The starting design is a 66-residue minibinder whose three helices sit against 4-diphosphocytidyl-2C-methyl-D-erythritol kinase from Gammaproteobacteria.

Target: MRKLAVVVLAAGRSSRFGSAKQLALIDGQPLITHSIQAIQDIDCAGRYVVLGANYDAIYEAVRTLPITILKNDCWSEGMASSIRLAAEELKSFDALLFLAADQVVVKAEQLNQLVRYWERHADYIVAASYAATLGIPAIFPSSYFDALASLYGDSGAKKIIRQNPQDVIGVEMPEALFDIDRISDLAPKS

Starting design: QDATKEMKEFISLFAQLMGLPVTSDMTKEEMLEILRKHLLDNGYVEEYETLAKILERRFKEKEENQ

A model of the two together, with the target as the first chain:
Amino acid sequence: MRKLAVVVLAAGRSSRFGSAKQLALIDGQPLITHSIQAIQDIDCAGRYVVLGANYDAIYEAVRTLPITILKNDCWSEGMASSIRLAAEELKSFDALLFLAADQVVVKAEQLNQLVRYWERHADYIVAASYAATLGIPAIFPSSYFDALASLYGDSGAKKIIRQNPQDVIGVEMPEALFDIDRISDLAPKS
Amino acid sequence: QDATKEMKEFISLFAQLMGLPVTSDMTKEEMLEILRKHLLDNGYVEEYETLAKILERRFKEKEENQ
């Protein structure tokens, strides 16, 4: 049986909310709590969250939840450092599913669709397809872990997807268009 | 009835994150019209069409299965 780890990326600092975006309340609960709940119904071998910026406050919000916390001390570098950390720490898994904590519209049903495609196409990257782009949420098989571990700076998983189109299966996921920053940018001008 | 509540909560999430003037005593239809008008009046057609697709896929199927 192949082993999948699910990794919630939550290490970045808020740029638009003035405080820890991961702690913004949605229906009375922190955003990051919703993301952790969304992955509980995924058929996987491990559930991880990568924390960095505002670590102590976010840790207190999630420490009792059924998830393993990875601490990224290099978070100020950018998204690549979180992905690199996960690829290094979780190299014993057969694949990694990445999602951002602020993709508030994506639920377990959408993530499980990616898992089903990966189970049938285990050597492929399986990526969300939305608005003529491919990106996270995405599953990377272990053959790509060295590439993930070589990412630096502001590079994300999308760079590897773009560089390897022959190895990517896109799965339609309009939900992935919307993260909390994208939705907030649609607000009325004052 | 639960699908209607879930749909209302979903629409409310978008409206509230966009800072639109929705209240809990509005119907889902009232909230959706506020959201639709805002997005279309400001030229966010692709965003509205994407939202509409999500609503149909997620909530139309649930209604049919009841």

Helix 1 lies along a nonpolar stretch of the target that includes V105, F178 and I183. Helix 2 meets target L186 and P188, while helix 3 covers P174 and F178 and forms salt bridges with E172, E175 and R182.

All structures and effects on binding here are computed, not measured. Each mutant is made from the baseline, the best design so far. Substituted residues are always the binder's, and the partners they contact are the target's.

## Mutant 1

Problem: Loop residue Y44 rests on target L186. R58, in helix 3, pairs with E175 and hydrogen-bonds to the V105 backbone. Would one anticipate weaker predicted binding with Y44→K and R58→E?

Solution: Yes, much weaker binding is predicted, and no reliable pose emerges. Placing a negative charge beside E175 and losing an aromatic contact could both contribute.

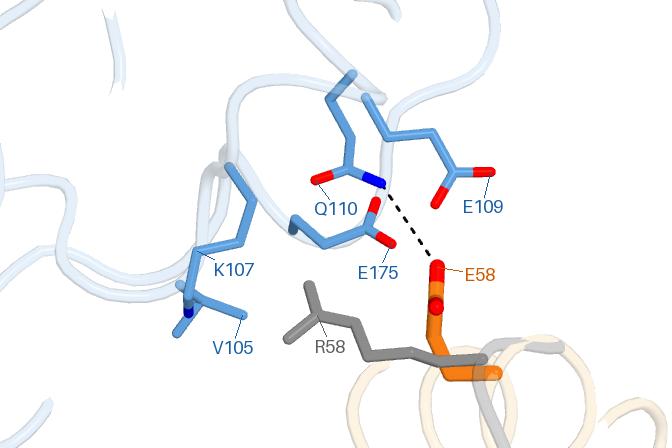
R58→E near target V105, Q110 and E175, with the old side chain gray, the new one orange and target residues blue. Here and below, any dashes link polar atoms that lie close in one sampled model; only those that persist from model to model count as bonds in the text.

## Mutant 2

Problem: L17 in helix 1 contacts target I180 and I183. In helix 3, E47 pairs with R182, I54 covers P174, E175 and F178, and R57 grazes the surface. Do L17→V, E47→D, I54→E and R57→M make the modelled association less stable?

Solution: Yes, it is predicted to be far less stable, with no dependable pose. Burying glutamate beside E175 and F178 is a plausible cause, though it is not tested alone.

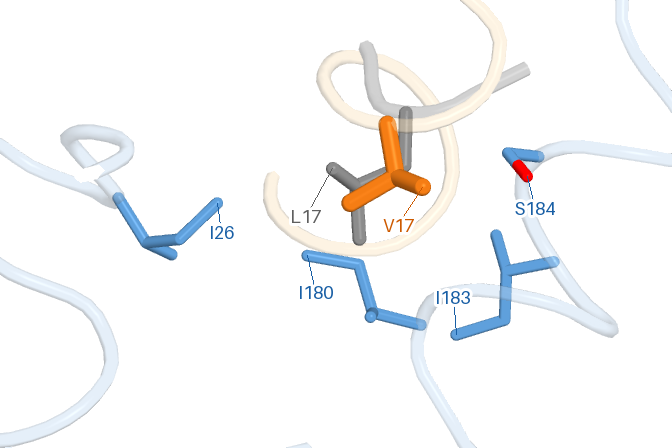
L17→V near target I26, I180 and I183.

## Mutant 3

Problem: M18 in helix 1 lies against target I183 and L186, while R57 brushes E172, P174 and E175. Do M18→W and R57→K improve predicted binding, or are they a liability?

Solution: They are a predicted liability. W18 adds contact with A187 and a hydrogen bond to the I183 backbone, and K57 stays peripheral. However, binder L20 and L39 lose their target contacts, suggesting that the bulky ring displaces its neighbors.

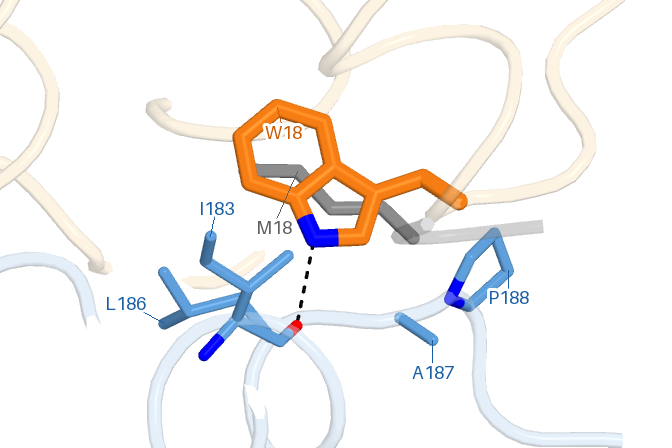
M18→W near target I183, L186 and A187.

## Mutant 4

Problem: F14 in helix 1 touches target V105, F178 and I183. Is the F14→M mutant predicted to bind less well than the baseline?

Solution: No, better binding is predicted, and this becomes the baseline. M14 keeps F178 and I183, although binder L13 leaves target I26. A flexible nonpolar chain may fit this patch better than a rigid ring.

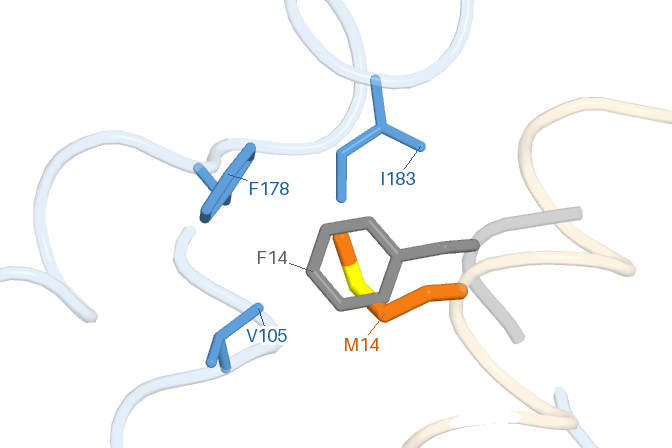
F14→M near target V105, F178 and I183.

## Mutant 5

Problem: Q16 in helix 1 grazes target D27. E47 pairs with R182 and touches L186. Do Q16→S and E47→L destabilize the predicted complex?

Solution: Yes, the modelled complex becomes less stable. S16 makes no lasting contact, and L47 lies against L177 and L186. The added nonpolar contact probably fails to repay the lost salt bridge.

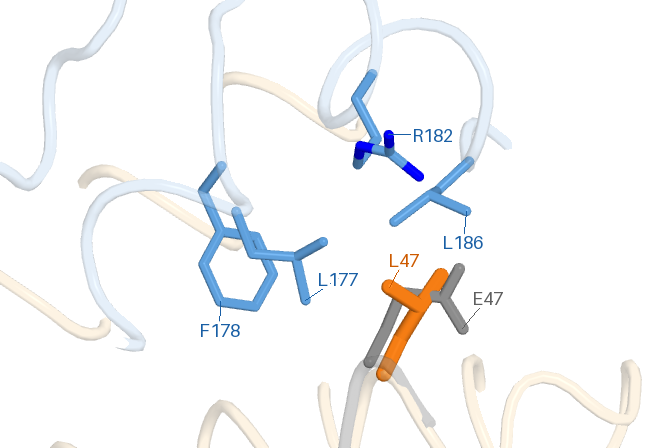
E47→L near target L177, R182 and L186.

## Mutant 6

Problem: I54 sits on target P174, E175 and F178. Is I54→W predicted to help binding, or is it a liability?

Solution: It is predicted to be a serious liability, leaving no trustworthy pose. Tryptophan is probably too large for the space between helix 3 and the target.

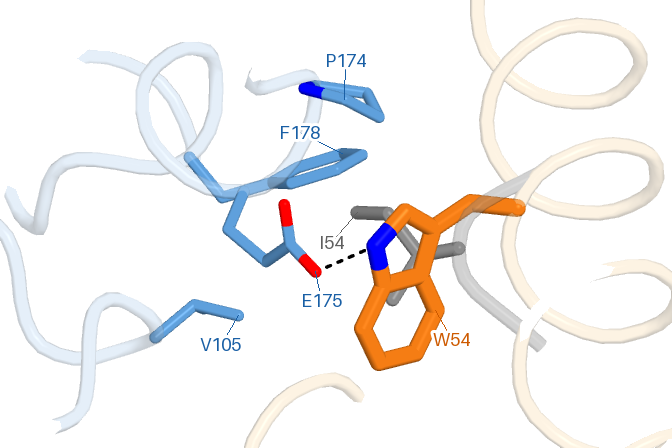
I54→W near target P174, E175 and F178.

## Mutant 7

Problem: M18 contacts target I183 and L186. Would one anticipate weaker computed binding from M18→Q?

Solution: Yes, far weaker binding is predicted, and the binder finds no convincing placement. Glutamine resembles methionine in size, so the likely cost is burying a polar amide against nonpolar side chains.

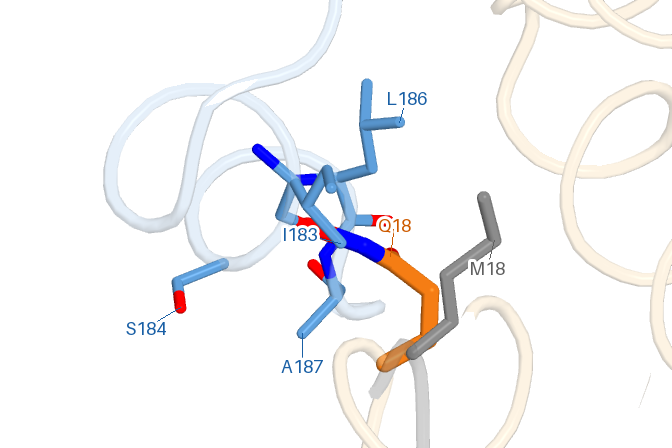
M18→Q near target I183 and L186.

## Mutant 8

Problem: F10 in helix 1 touches target V105, and L39 in helix 2 touches L186. In helix 3, E46 skims A131 and R182, while T50 meets P174, L177 and F178. Do F10→M, L39→E, E46→W and T50→I make the computed association less stable?

Solution: Yes, it is predicted to be much less stable, and the pose is uncertain. A charge against L186 or crowding from the enlarged helix 3 residues could be responsible.

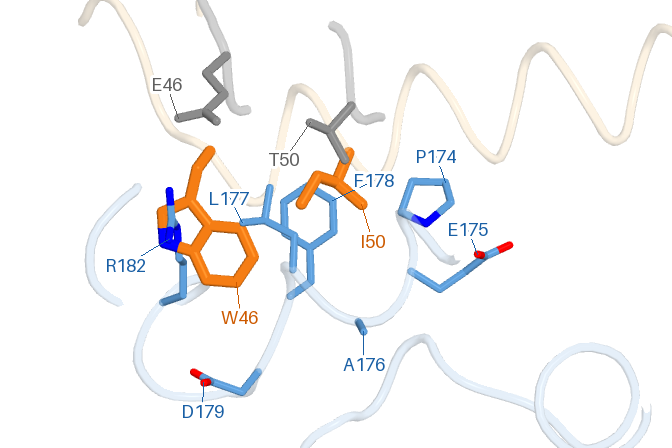
T50→I and E46→W, overlaid on the baseline pose, near target P174, L177, F178 and R182.

## Mutant 9

Problem: R57 now rests against target E172 and P174. Does R57→V improve predicted binding, or hurt it?

Solution: Neither; it is predicted to be about neutral, and the baseline stays. V57 has no persistent target contact, which suggests that the arginine contributes little.

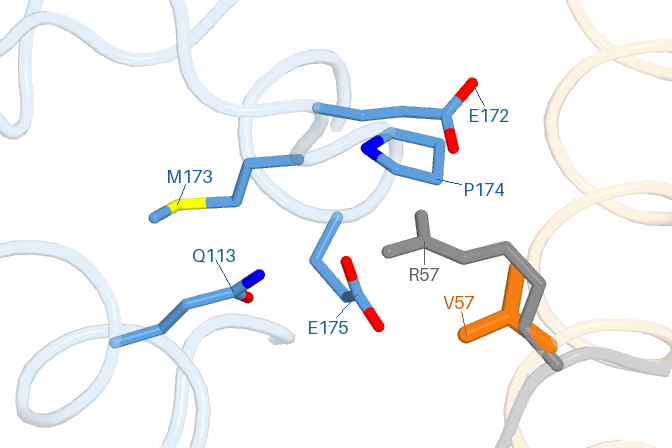
R57→V near target E172 and P174.

## Mutant 10

Problem: Q16 only just reaches target D27, and M18 lies on I183 and L186. Would one anticipate poorer predicted binding with Q16→R and M18→I?

Solution: No, better binding is expected, and both substitutions enter the baseline. R16 forms a salt bridge with D27, I18 keeps L186, and binder Y44 gains a hydrogen bond to the D185 backbone. The charge pair may help while position 18 stays nonpolar, but the credit cannot be divided.

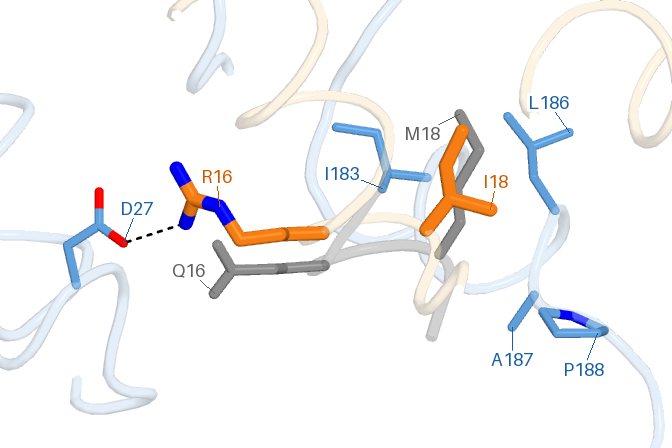
M18→I and Q16→R near target D27, I183 and L186.

## Mutant 11

Problem: R16 pairs with target D27. E47 pairs with R182 and contacts F178 and L186. Do R16→P and E47→D make the modelled association less stable?

Solution: Yes, it is predicted to be far less stable. D47 keeps the same partners, whereas P16 loses D27. Proline may also distort helix 1, making it the likelier cause.

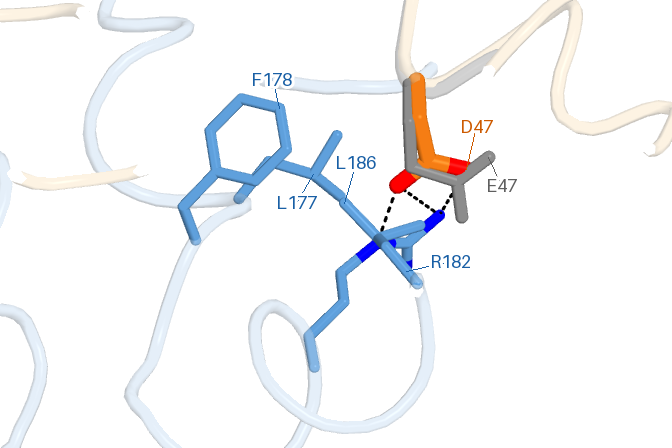
E47→D near target F178, R182 and L186.

## Mutant 12

Problem: Loop residue G19 grazes target P188, and Y44 contacts D185 and L186. I54 covers P174, E175 and F178, while R58 bonds to V105, Q110 and E175. Are G19→N, Y44→F, I54→G and R58→F a predicted improvement or a liability?

Solution: They are a predicted liability. N19 remains marginal, F44 lacks the hydroxyl that bonded to D185, G54 scarcely reaches P174, and F58 has no stable contact. The lost packing and polar bonds probably add up.

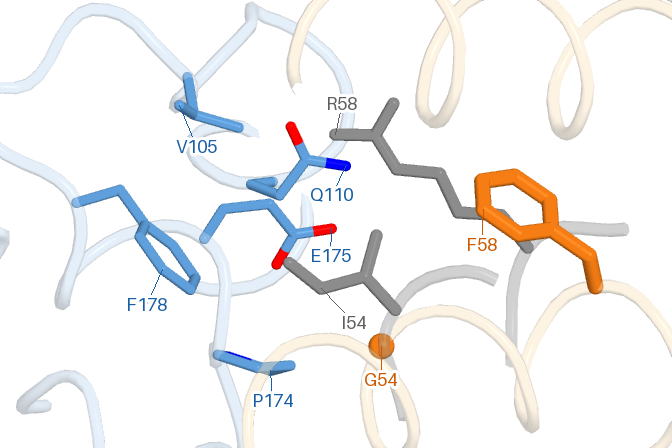
I54→G and R58→F near target V105, Q110, P174, E175 and F178.

## Mutant 13

Problem: E30 in helix 2 has no regular target contact. In helix 3, T50 touches P174, L177 and F178, while K53 and R57 each pair with E172 and touch P174. Is weaker binding expected with E30→Q, T50→A, K53→L and R57→T?

Solution: No, better binding is predicted, and all four join the baseline. A50 touches F178, L53 lies over E172 and P174, and Q30 and T57 stay clear. A small residue beside a nonpolar one may seat helix 3 better, though no substitution is isolated. The salt bridges to E172 appear dispensable.

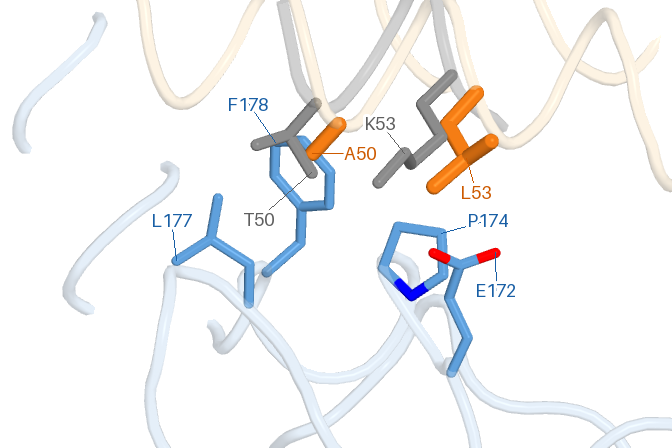
T50→A and K53→L near target E172, P174 and F178.

## Mutant 14

Problem: H38 in helix 2 hydrogen-bonds to the target L186 backbone and leans on P188. Does H38→T destabilize the predicted complex?

Solution: Yes, the modelled complex becomes less stable. T38 only brushes L186 and is probably too short to supply either interaction.

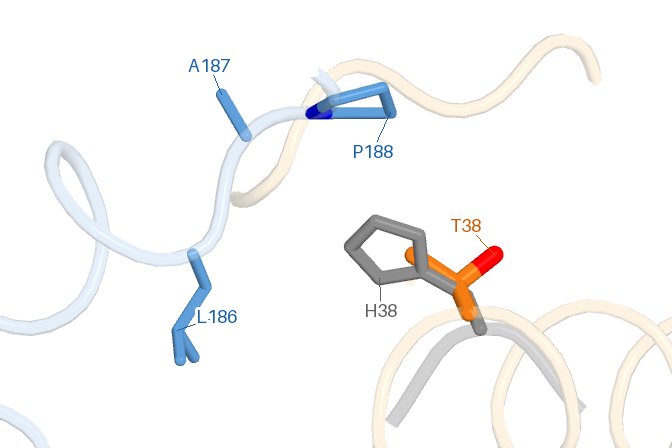
H38→T near target L186 and P188.

## Mutant 15

Problem: Loop residue L20 touches target P188, and Y44 contacts D185 and L186. E46 touches A131 and pairs with R182, while E64 in the tail makes no lasting contact. Do L20→Y, Y44→M, E46→Y and E64→Q improve predicted binding, or are they a liability?

Solution: They are predicted to be a major liability. Y20 and Q64 are off the target, M44 merely skims R182, and Y46 keeps only A131. Binder I18 and H38 also lose their contacts, suggesting that the grip around L186 loosens.

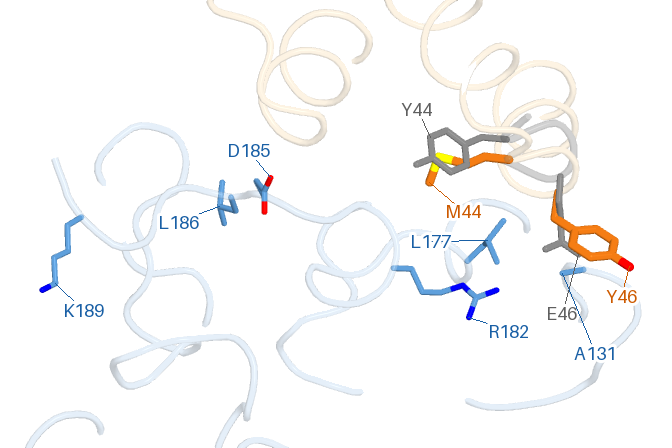
E46→Y and Y44→M near target A131, R182, D185 and L186.

## Mutant 16

Problem: F10 touches target V105, M14 touches V105 and F178, L39 meets L186, and L53 covers E172 and P174. Would one anticipate weaker modelled binding with F10→W, M14→K, L39→F and L53→I?

Solution: Yes, much weaker binding is predicted. F39 and I53 keep their partners, but W10 only grazes V105 and K14 loses F178. A charge in this nonpolar patch is one likely cause.

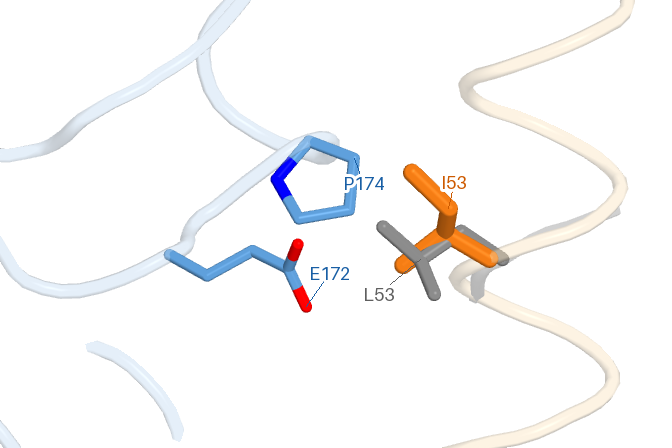
L53→I near target E172 and P174.

## What the target wants

The best design is mutant 13, which carries F14→M, Q16→R, M18→I, E30→Q, T50→A, K53→L and R57→T. It has a confidently modelled interface and is predicted to bind far better than the start.

Final design: QDATKEMKEFISLMARLIGLPVTSDMTKEQMLEILRKHLLDNGYVEEYEALALILETRFKEKEENQ

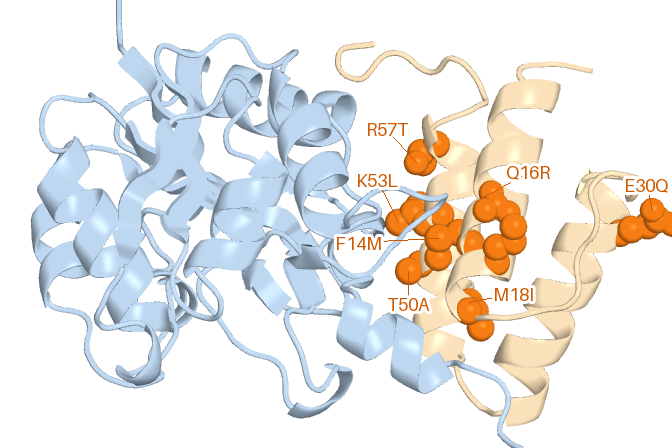
The final complex, with the target pale blue, the binder pale orange and side chains that differ from the start as orange spheres.

The predictions favor a nonpolar center. Binder F10, M14 and L17 cover target V105, F178, I26 and I183, while I18, L39 and Y44 surround L186, and L20 meets P188. Along helix 3, they favor a small residue at 50 and medium aliphatic ones at 53 and 54, against target F178 and P174.

Around that center, they favor complementary charges: R16 for target D27, E46 and E47 for R182, and R58 for E175. Binder H38 and Y44 reach the target backbone at L186 and D185, while position 57 needs no contact. Several of these preferences rest on combined substitutions.

The predictions argue most clearly against tryptophan at 54, a polar amide at 18 and shortening H38 to threonine. Mixed mutants also suggest avoiding tryptophan at 18, proline in helix 1 and charges at 14, 39 or 54.